# Mutational analysis of a minibinder against a GIY-YIG nuclease family protein

The starting design was a 65-residue minibinder that laid a strand and a helix against its target, a GIY-YIG nuclease family protein from Gammaproteobacteria. All structures and binding effects described here came from computation, not measurement.

Target sequence: MSDEWHLYVLHCADGRLYAGISTDPQRRLGEHAAGGQRAAKALRGKGPFAVVFTQLIGSRAEAQRAEYRFKQLTRPQKNKVIDQACFNWLDDA

Starting design: QEIRIYEVPAGNMTLELIYSGEYSRDETKRVLRWAGASFVRSLRRQGLHDEADEALRRVEEFLAQ

Folding the sequences together gives this model.
Amino acid sequence: MSDEWHLYVLHCADGRLYAGISTDPQRRLGEHAAGGQRAAKALRGKGPFAVVFTQLIGSRAEAQRAEYRFKQLTRPQKNKVIDQACFNWLDDA
Amino acid sequence: QEIRIYEVPAGNMTLELIYSGEYSRDETKRVLRWAGASFVRSLRRQGLHDEADEALRRVEEFLAQ
């Protein structure tokens, strides 16, 4: 479905957070862990990974906006989103 | 080497750790410790305390290995 895009966030071995979007976050995570050409370049060799946040957003365009806004957050703000299990991506001032 | 998935389902959420034997055991535990703590806090914030206790127990067992 074209409106089933999720924002997902990984905790990487080096302690950094990676944000991405996908219609199937579990499949995408498998691709990152395998480290092949389907993996994001930024994640190659960065395993193990833990999924620390997922949220259904909607369309691809909406998910891209949510991803952009998540990446603009400070680390404490990202941690708060993860702990609350909810990202209010439309409320950015 | 073979990719492994460690999962702890609780409530409507699932903690997932994706790793392999090629990754450092210490790095794997460090990632799980952070993610597990976050997962448990999220469950408690939702009022799912029994689920949080079970998830914490399972994560601690993995970390003790």

The binder's second strand paired with the target through backbone hydrogen bonds, from E16 to target V51 and from I18 to target F49. Binder Y23, in a loop, rested on target G47 and P48. Along the binder's first helix, V31 and W34 covered a largely nonpolar patch including target A13, A50 and V52, while S38, R41 and R45 converged on target D83.

## 1. A35L and S38Q

In the binder's helix, A35 grazed target A50 and V52, and S38 hydrogen-bonded to target D83. With A35L and S38Q, recognition of the target was predicted to deteriorate sharply. No reliable bound arrangement emerged, and the starting design remained the current lead. Leucine may have crowded the target strand, although glutamine could also have been responsible.

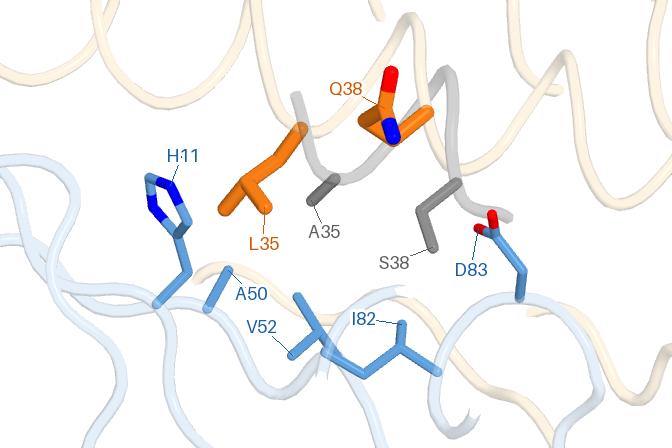
A35L and S38Q near target A50, V52 and D83, with old side chains in gray, new ones in orange and target residues in blue. In every panel, a dashed line is a polar contact in that particular model; the description keeps to bonds found in a majority of the models.

## 2. I18N

Besides pairing with target F49, binder strand residue I18 leaned on target L29. In silico, I18N lowered affinity, and it was not retained. The mutant could not be placed with confidence, so any loss of nonpolar contact with target L29 remained conjecture.

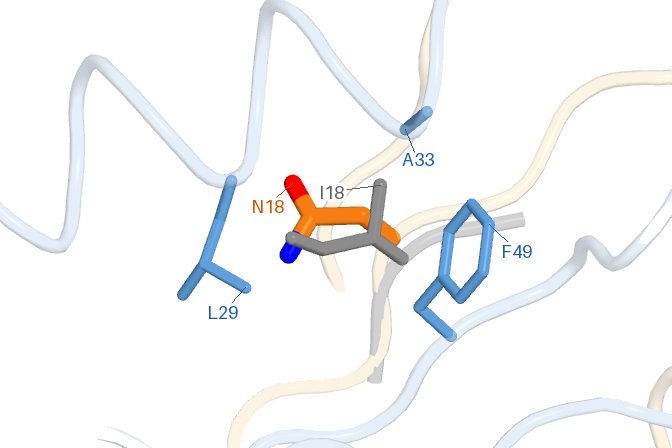
I18N beside target L29, A33 and F49.

## 3. E16M and E27D

Binder strand residue E16 hydrogen-bonded to target Q26 and lay against V51, while E27, in the binder's helix, touched target A13. The net prediction for E16M and E27D was improved binding, and this mutant became the current lead.

M16 kept the strand pairing and rested on target Q26 and V51, and D27 reached target P48 as well as A13. Binder V31 gained target F49, while binder W34 lost target I82. Flexible, uncharged methionine plausibly suited the neighbouring valine better than glutamate, but the two contributions were not separated.

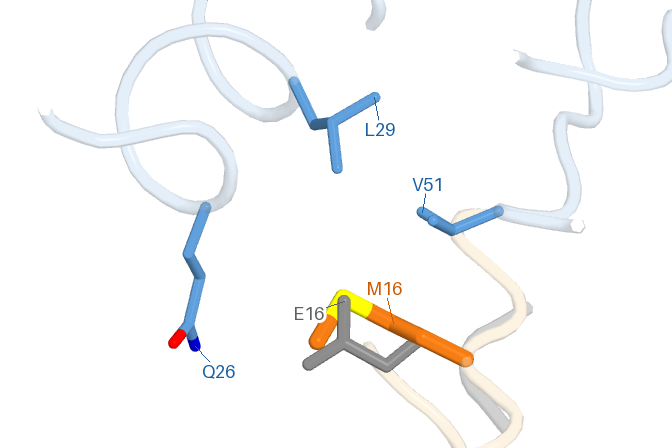
E16M with target Q26, L29 and V51.

## 4. R30M and S42H

Both helix residues hydrogen-bonded to the target backbone, R30 at target A13 and S42 at target I82 and D83. Predicted affinity with R30M and S42H was severely compromised, and the pair was dropped. M30 merely touched target A13, H42 lay on target A85, and binder D27 lost target P48. Giving up hydrogen bonds at both sites may have loosened the helix's hold.

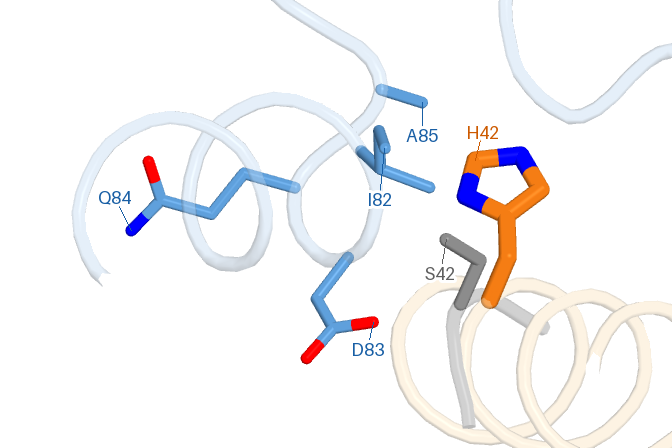
S42H alongside target I82, D83, Q84 and A85.

## 5. M16F and V31S

Binder M16 contacted target Q26 and V51, while binder V31 nestled among target A13, P48, F49 and A50. Once M16F and V31S were made, modelled recognition deteriorated greatly, leaving the current lead in place. No dependable complex was obtained. A rigid ring may have fitted poorly on the strand, or small, polar serine may have left a nonpolar hollow underfilled.

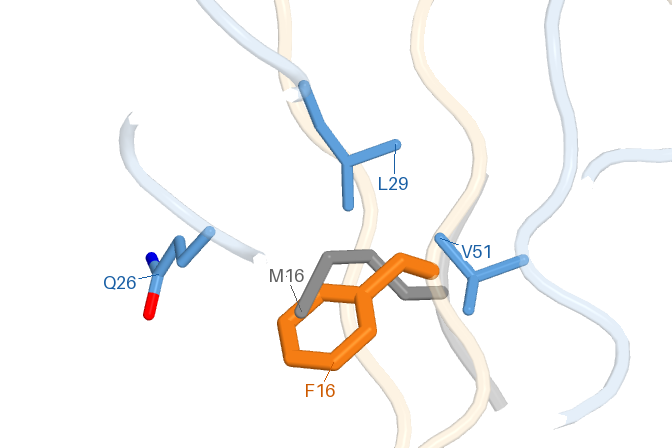
M16F near target Q26, L29 and V51.

## 6. I18N in the M16, D27 background

In the current lead, I18 still touched target L29 and paired with target F49. The calculations indicated that I18N would lower affinity, and isoleucine stayed.

N18 preserved those contacts, lay against target A33 and F49, and added a hydrogen bond to the latter's backbone. Among other shifts, binder E7 bonded to target Q26 and binder V31 lost target F49. These contacts did not readily explain the decline.

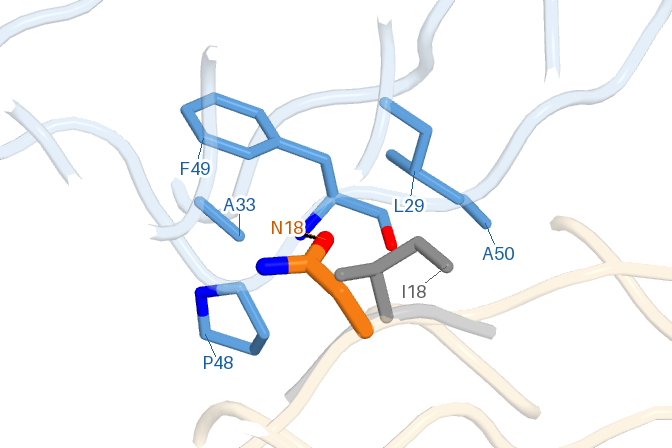
I18N among target L29, A33, P48, F49 and A50.

## 7. A35W and S38K

On the binder's helix, A35 lay just within reach of target A50 and V52, and S38 bonded to target D83. The computed verdict on A35W and S38K was much poorer binding, so neither was kept. The binder found no well-defined position. As with mutant 1, the result suggested little room at position 35, although position 38 had changed on both occasions.

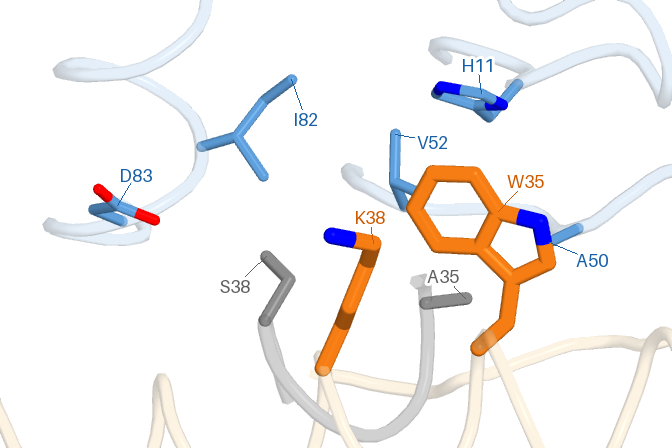
A35W and S38K with target H11, A50, V52, I82 and D83.

## 8. M16D

Binder M16 lay across target Q26 and V51 at the paired strands. M16D left predicted affinity heavily compromised and was discarded. D16 kept the backbone bond and contact with target V51 but no longer reached Q26. Binder I3 also lost target A33, and new contacts elsewhere did not compensate. A short, charged side chain probably covered this site poorly and was costly to strip of water.

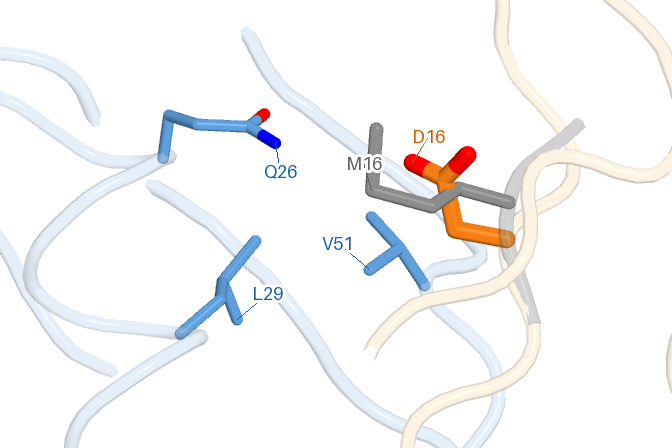
M16D beside target Q26, L29 and V51.

## 9. R30K

Binder helix residue R30 donated a hydrogen bond to the backbone of target A13. With R30K, recognition was expected to continue essentially unaltered, and the current lead stood. K30 only brushed target A13. The hydrogen bond therefore appeared dispensable, at least when a long, positive side chain remained, and its loss alone was unlikely to explain mutant 4.

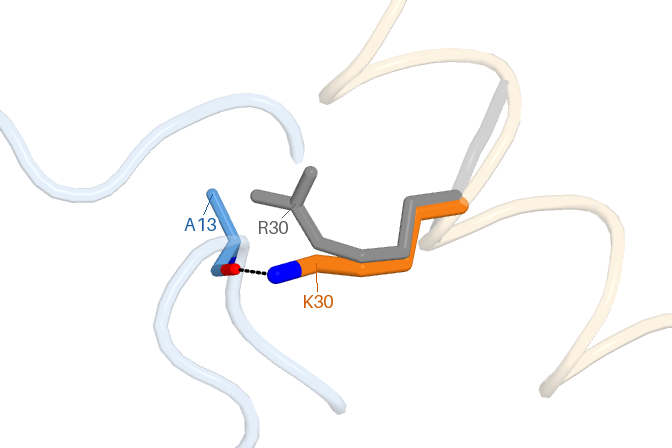
R30K next to target A13.

## 10. S38R

Binder S38 offered a hydroxyl hydrogen bond to D83, on a target helix. In silico, S38R raised affinity, and the mutant became the current lead.

R38 formed a salt bridge with target D83 and extended to N79. Binder R41, S42 and R45 also settled against target D83, although binder M16 lost target Q26. Arginine's reach and positive guanidinium group probably complemented this acidic site better than the short serine.

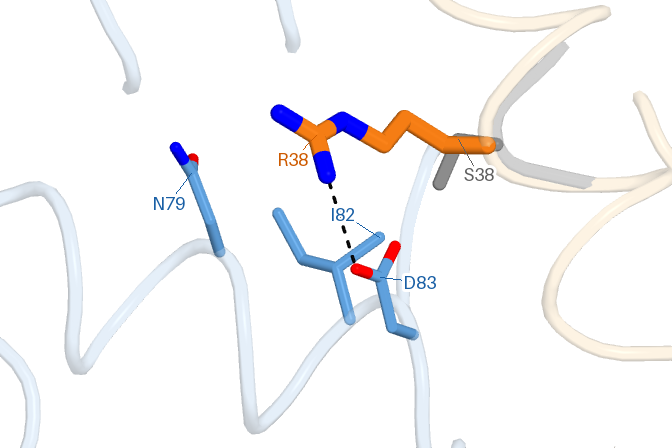
S38R with target N79, I82 and D83.

## 11. M16L and R30V

Binder M16 paired with and rested on target V51, whereas binder R30 now scarcely reached target A13. Taken together, M16L and R30V gave much poorer predicted binding and were not adopted.

L16 retained methionine's contacts, but V30 made no lasting ones. Binder D27 lost target A13, and binder V31 lost target H11. Valine, a β-branched residue that favors helices less than arginine, may have disturbed this stretch, though a cost from leucine could not be excluded.

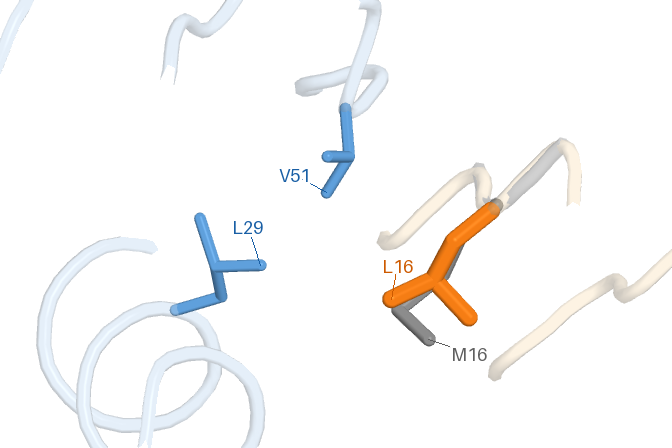
M16L near target L29 and V51.

## 12. L15W

L15, on the binder's second strand, made only glancing contact with target V51. By computed affinity, L15W was classed as severely compromised, and leucine was retained. W15 did lie against target V51, and neighbouring strand residues gained contacts. However, binder Y23 lost its hydrogen bond to target A33, and the helix lost contacts with target P48 and H11. The bulky indole may have shifted the binder toward its strand at the expense of its loop and helix.

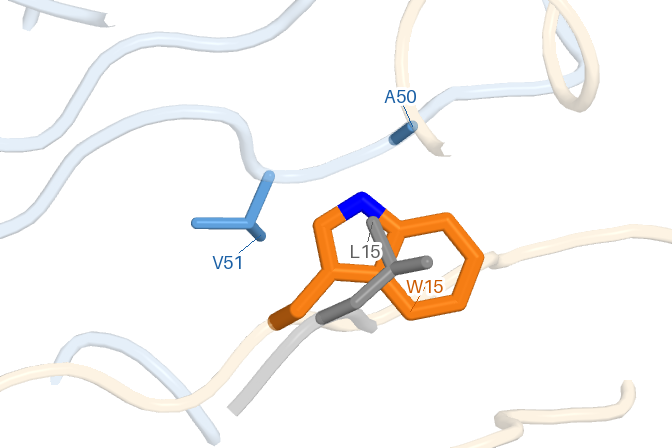
L15W beside target A50 and V51.

## 13. V31Y

V31 projected from the binder's helix into a hollow lined by target H11, A13, P48, F49 and A50. With V31Y in place, recognition was predicted to deteriorate steeply, and the mutation was rejected. No trustworthy binding mode remained. The hollow probably accommodated compact valine but had no space for a phenol ring.

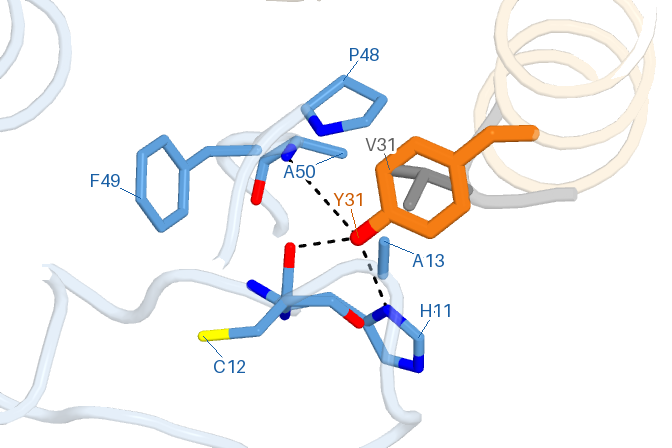
V31Y among target H11, A13, P48, F49 and A50.

## 14. W34H and S42H

In the binder's helix, W34 covered the target's H11, L17 and V52, while S42 touched target D83 and bonded to its backbone. In silico, W34H and S42H greatly lowered affinity, and the current lead was unchanged.

H34 hydrogen-bonded to target H11 but lost both nonpolar partners. H42 kept the backbone bond while moving onto target Q84 and A85, and binder R38 came close to the similarly charged target R75. Losing the broad indole was a plausible cause, but S42H, shared with mutant 4, may also have contributed.

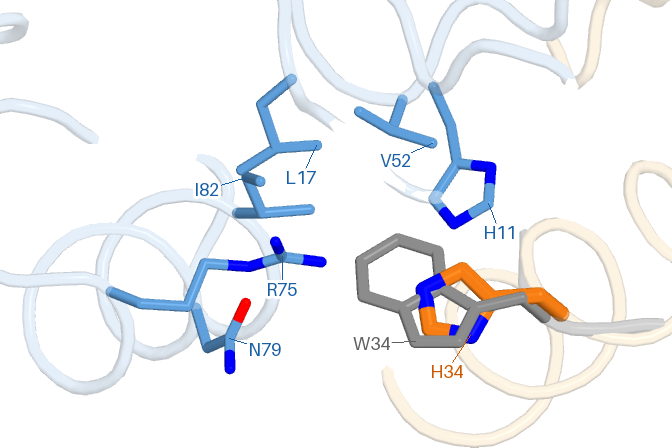
W34H with target H11, L17, V52 and R75.

## 15. Y23R

Binder loop residue Y23 lay over target G47 and P48 and hydrogen-bonded to the backbone of target A33. The overall prediction for Y23R was far poorer binding, so tyrosine stayed. R23 found no stable partner, and binder V31 lost target H11 and F49, despite gains along the strand. A flat aromatic ring probably matched the glycine–proline surface in a way that flexible, charged arginine could not.

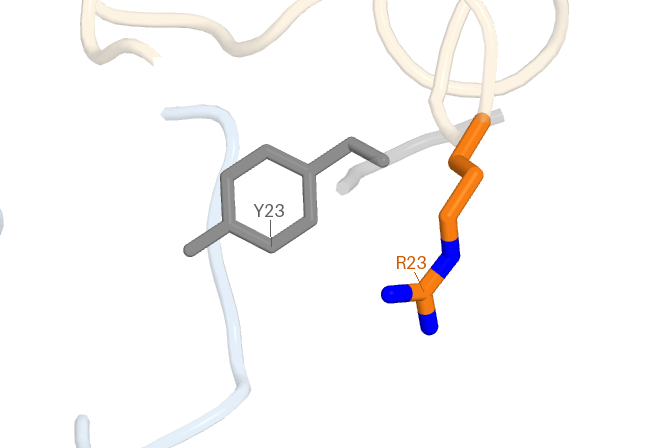
Y23R, with the old binder laid onto the new pose and no target residue near enough to be drawn.

## 16. M13L and R38K

Binder strand residue M13 skimmed target A85, while binder R38 touched target N79 and formed a salt bridge with D83. Modelled affinity with M13L and R38K was compromised, and neither was carried forward. L13 had no persistent contact. K38 kept the salt bridge but lay on target I82 and D83 instead of N79, and binder S42 no longer nestled against target D83. Charge alone may not have reproduced arginine's fit, although M13L confounded the comparison.

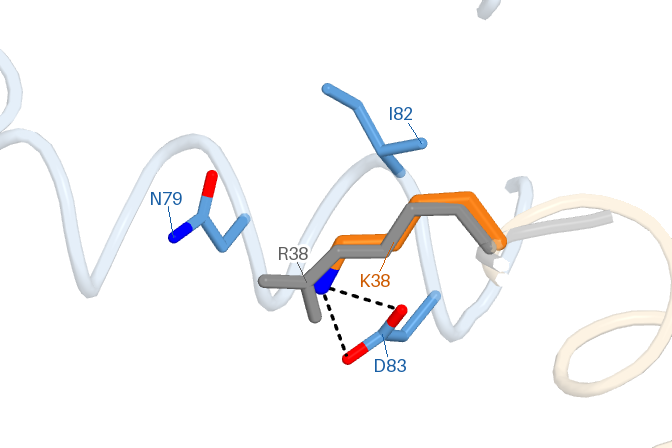
R38K near target N79, I82 and D83.

## 17. E7R and I18N

E7, on the binder's first strand, hardly reached target Q26, while binder I18 touched target L29 and paired with F49. When E7R and I18N were made together, recognition was predicted to improve, and the mutant became the current lead.

R7 hydrogen-bonded to target Q26. N18 kept the strand pairing, contacted target L29, A33, P48 and F49, and added a hydrogen bond to the backbone of that phenylalanine. Binder N12 bonded to the backbone of target A85, and binder M13 settled on target V52 and F53. Meanwhile, binder V31 lost target F49, and binder S42 lost its hydrogen bond to target D83.

Since I18N alone had twice lowered predicted affinity, its effect may have depended on R7 or the previously acquired R38. Alternatively, E7R, never tested alone, may have outweighed a continuing penalty.

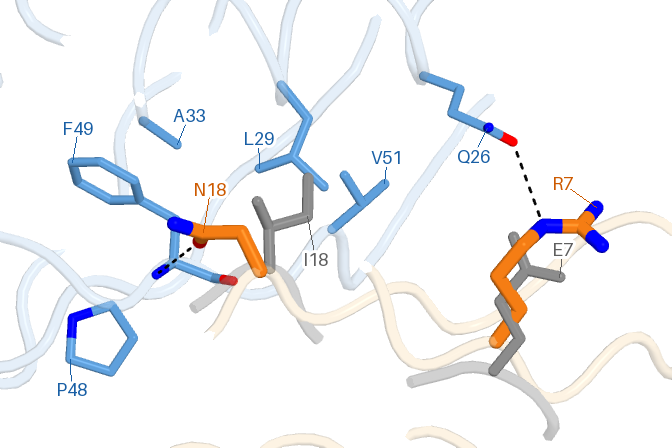
I18N and E7R with target Q26, L29, A33, P48 and F49.

## The final design and the target's preferences

Mutant 17 was the best design overall, carrying E7R, E16M, I18N, E27D and S38R. It was predicted to bind far better than the starting design, and its interface was modelled with confidence.

Final design: QEIRIYRVPAGNMTLMLNYSGEYSRDDTKRVLRWAGARFVRSLRRQGLHDEADEALRRVEEFLAQ

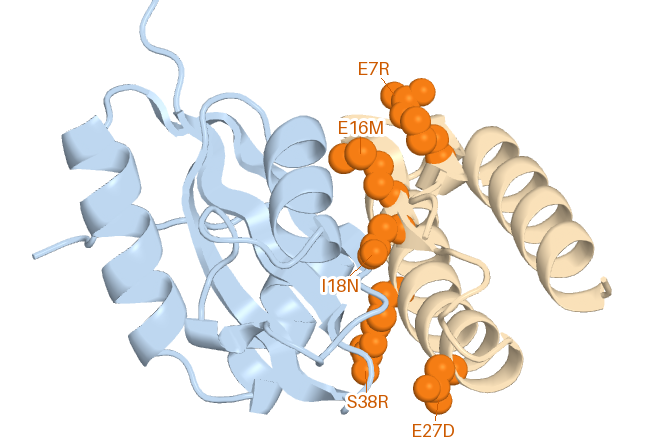
The final complex, with the target in pale blue, the binder in pale orange and side chains that differ from the start as orange spheres.

The predictions favored a binder strand paired with target V51 and F49 through positions 16 and 18. Long, uncharged methionine suited position 16, whereas aspartate did not. At position 18, isoleucine was preferred in the single substitutions, and asparagine succeeded only in a design that also held R7 and R38.

Beyond the strand, the models favored aromatic Y23 over target G47 and P48, compact V31 against target A13 and A50, and, less certainly, broad W34 over the target's H11, L17 and V52. Target D83 was best met by arginine at binder position 38, accompanied by R41 and R45. Binder position 30 tolerated lysine.

The clearest changes to avoid in the binder, besides M16D, were large rings at positions 15 and 31 and arginine at position 23. The predictions also disfavored bulk at position 35 and histidine at position 42, although that evidence came only from double mutants.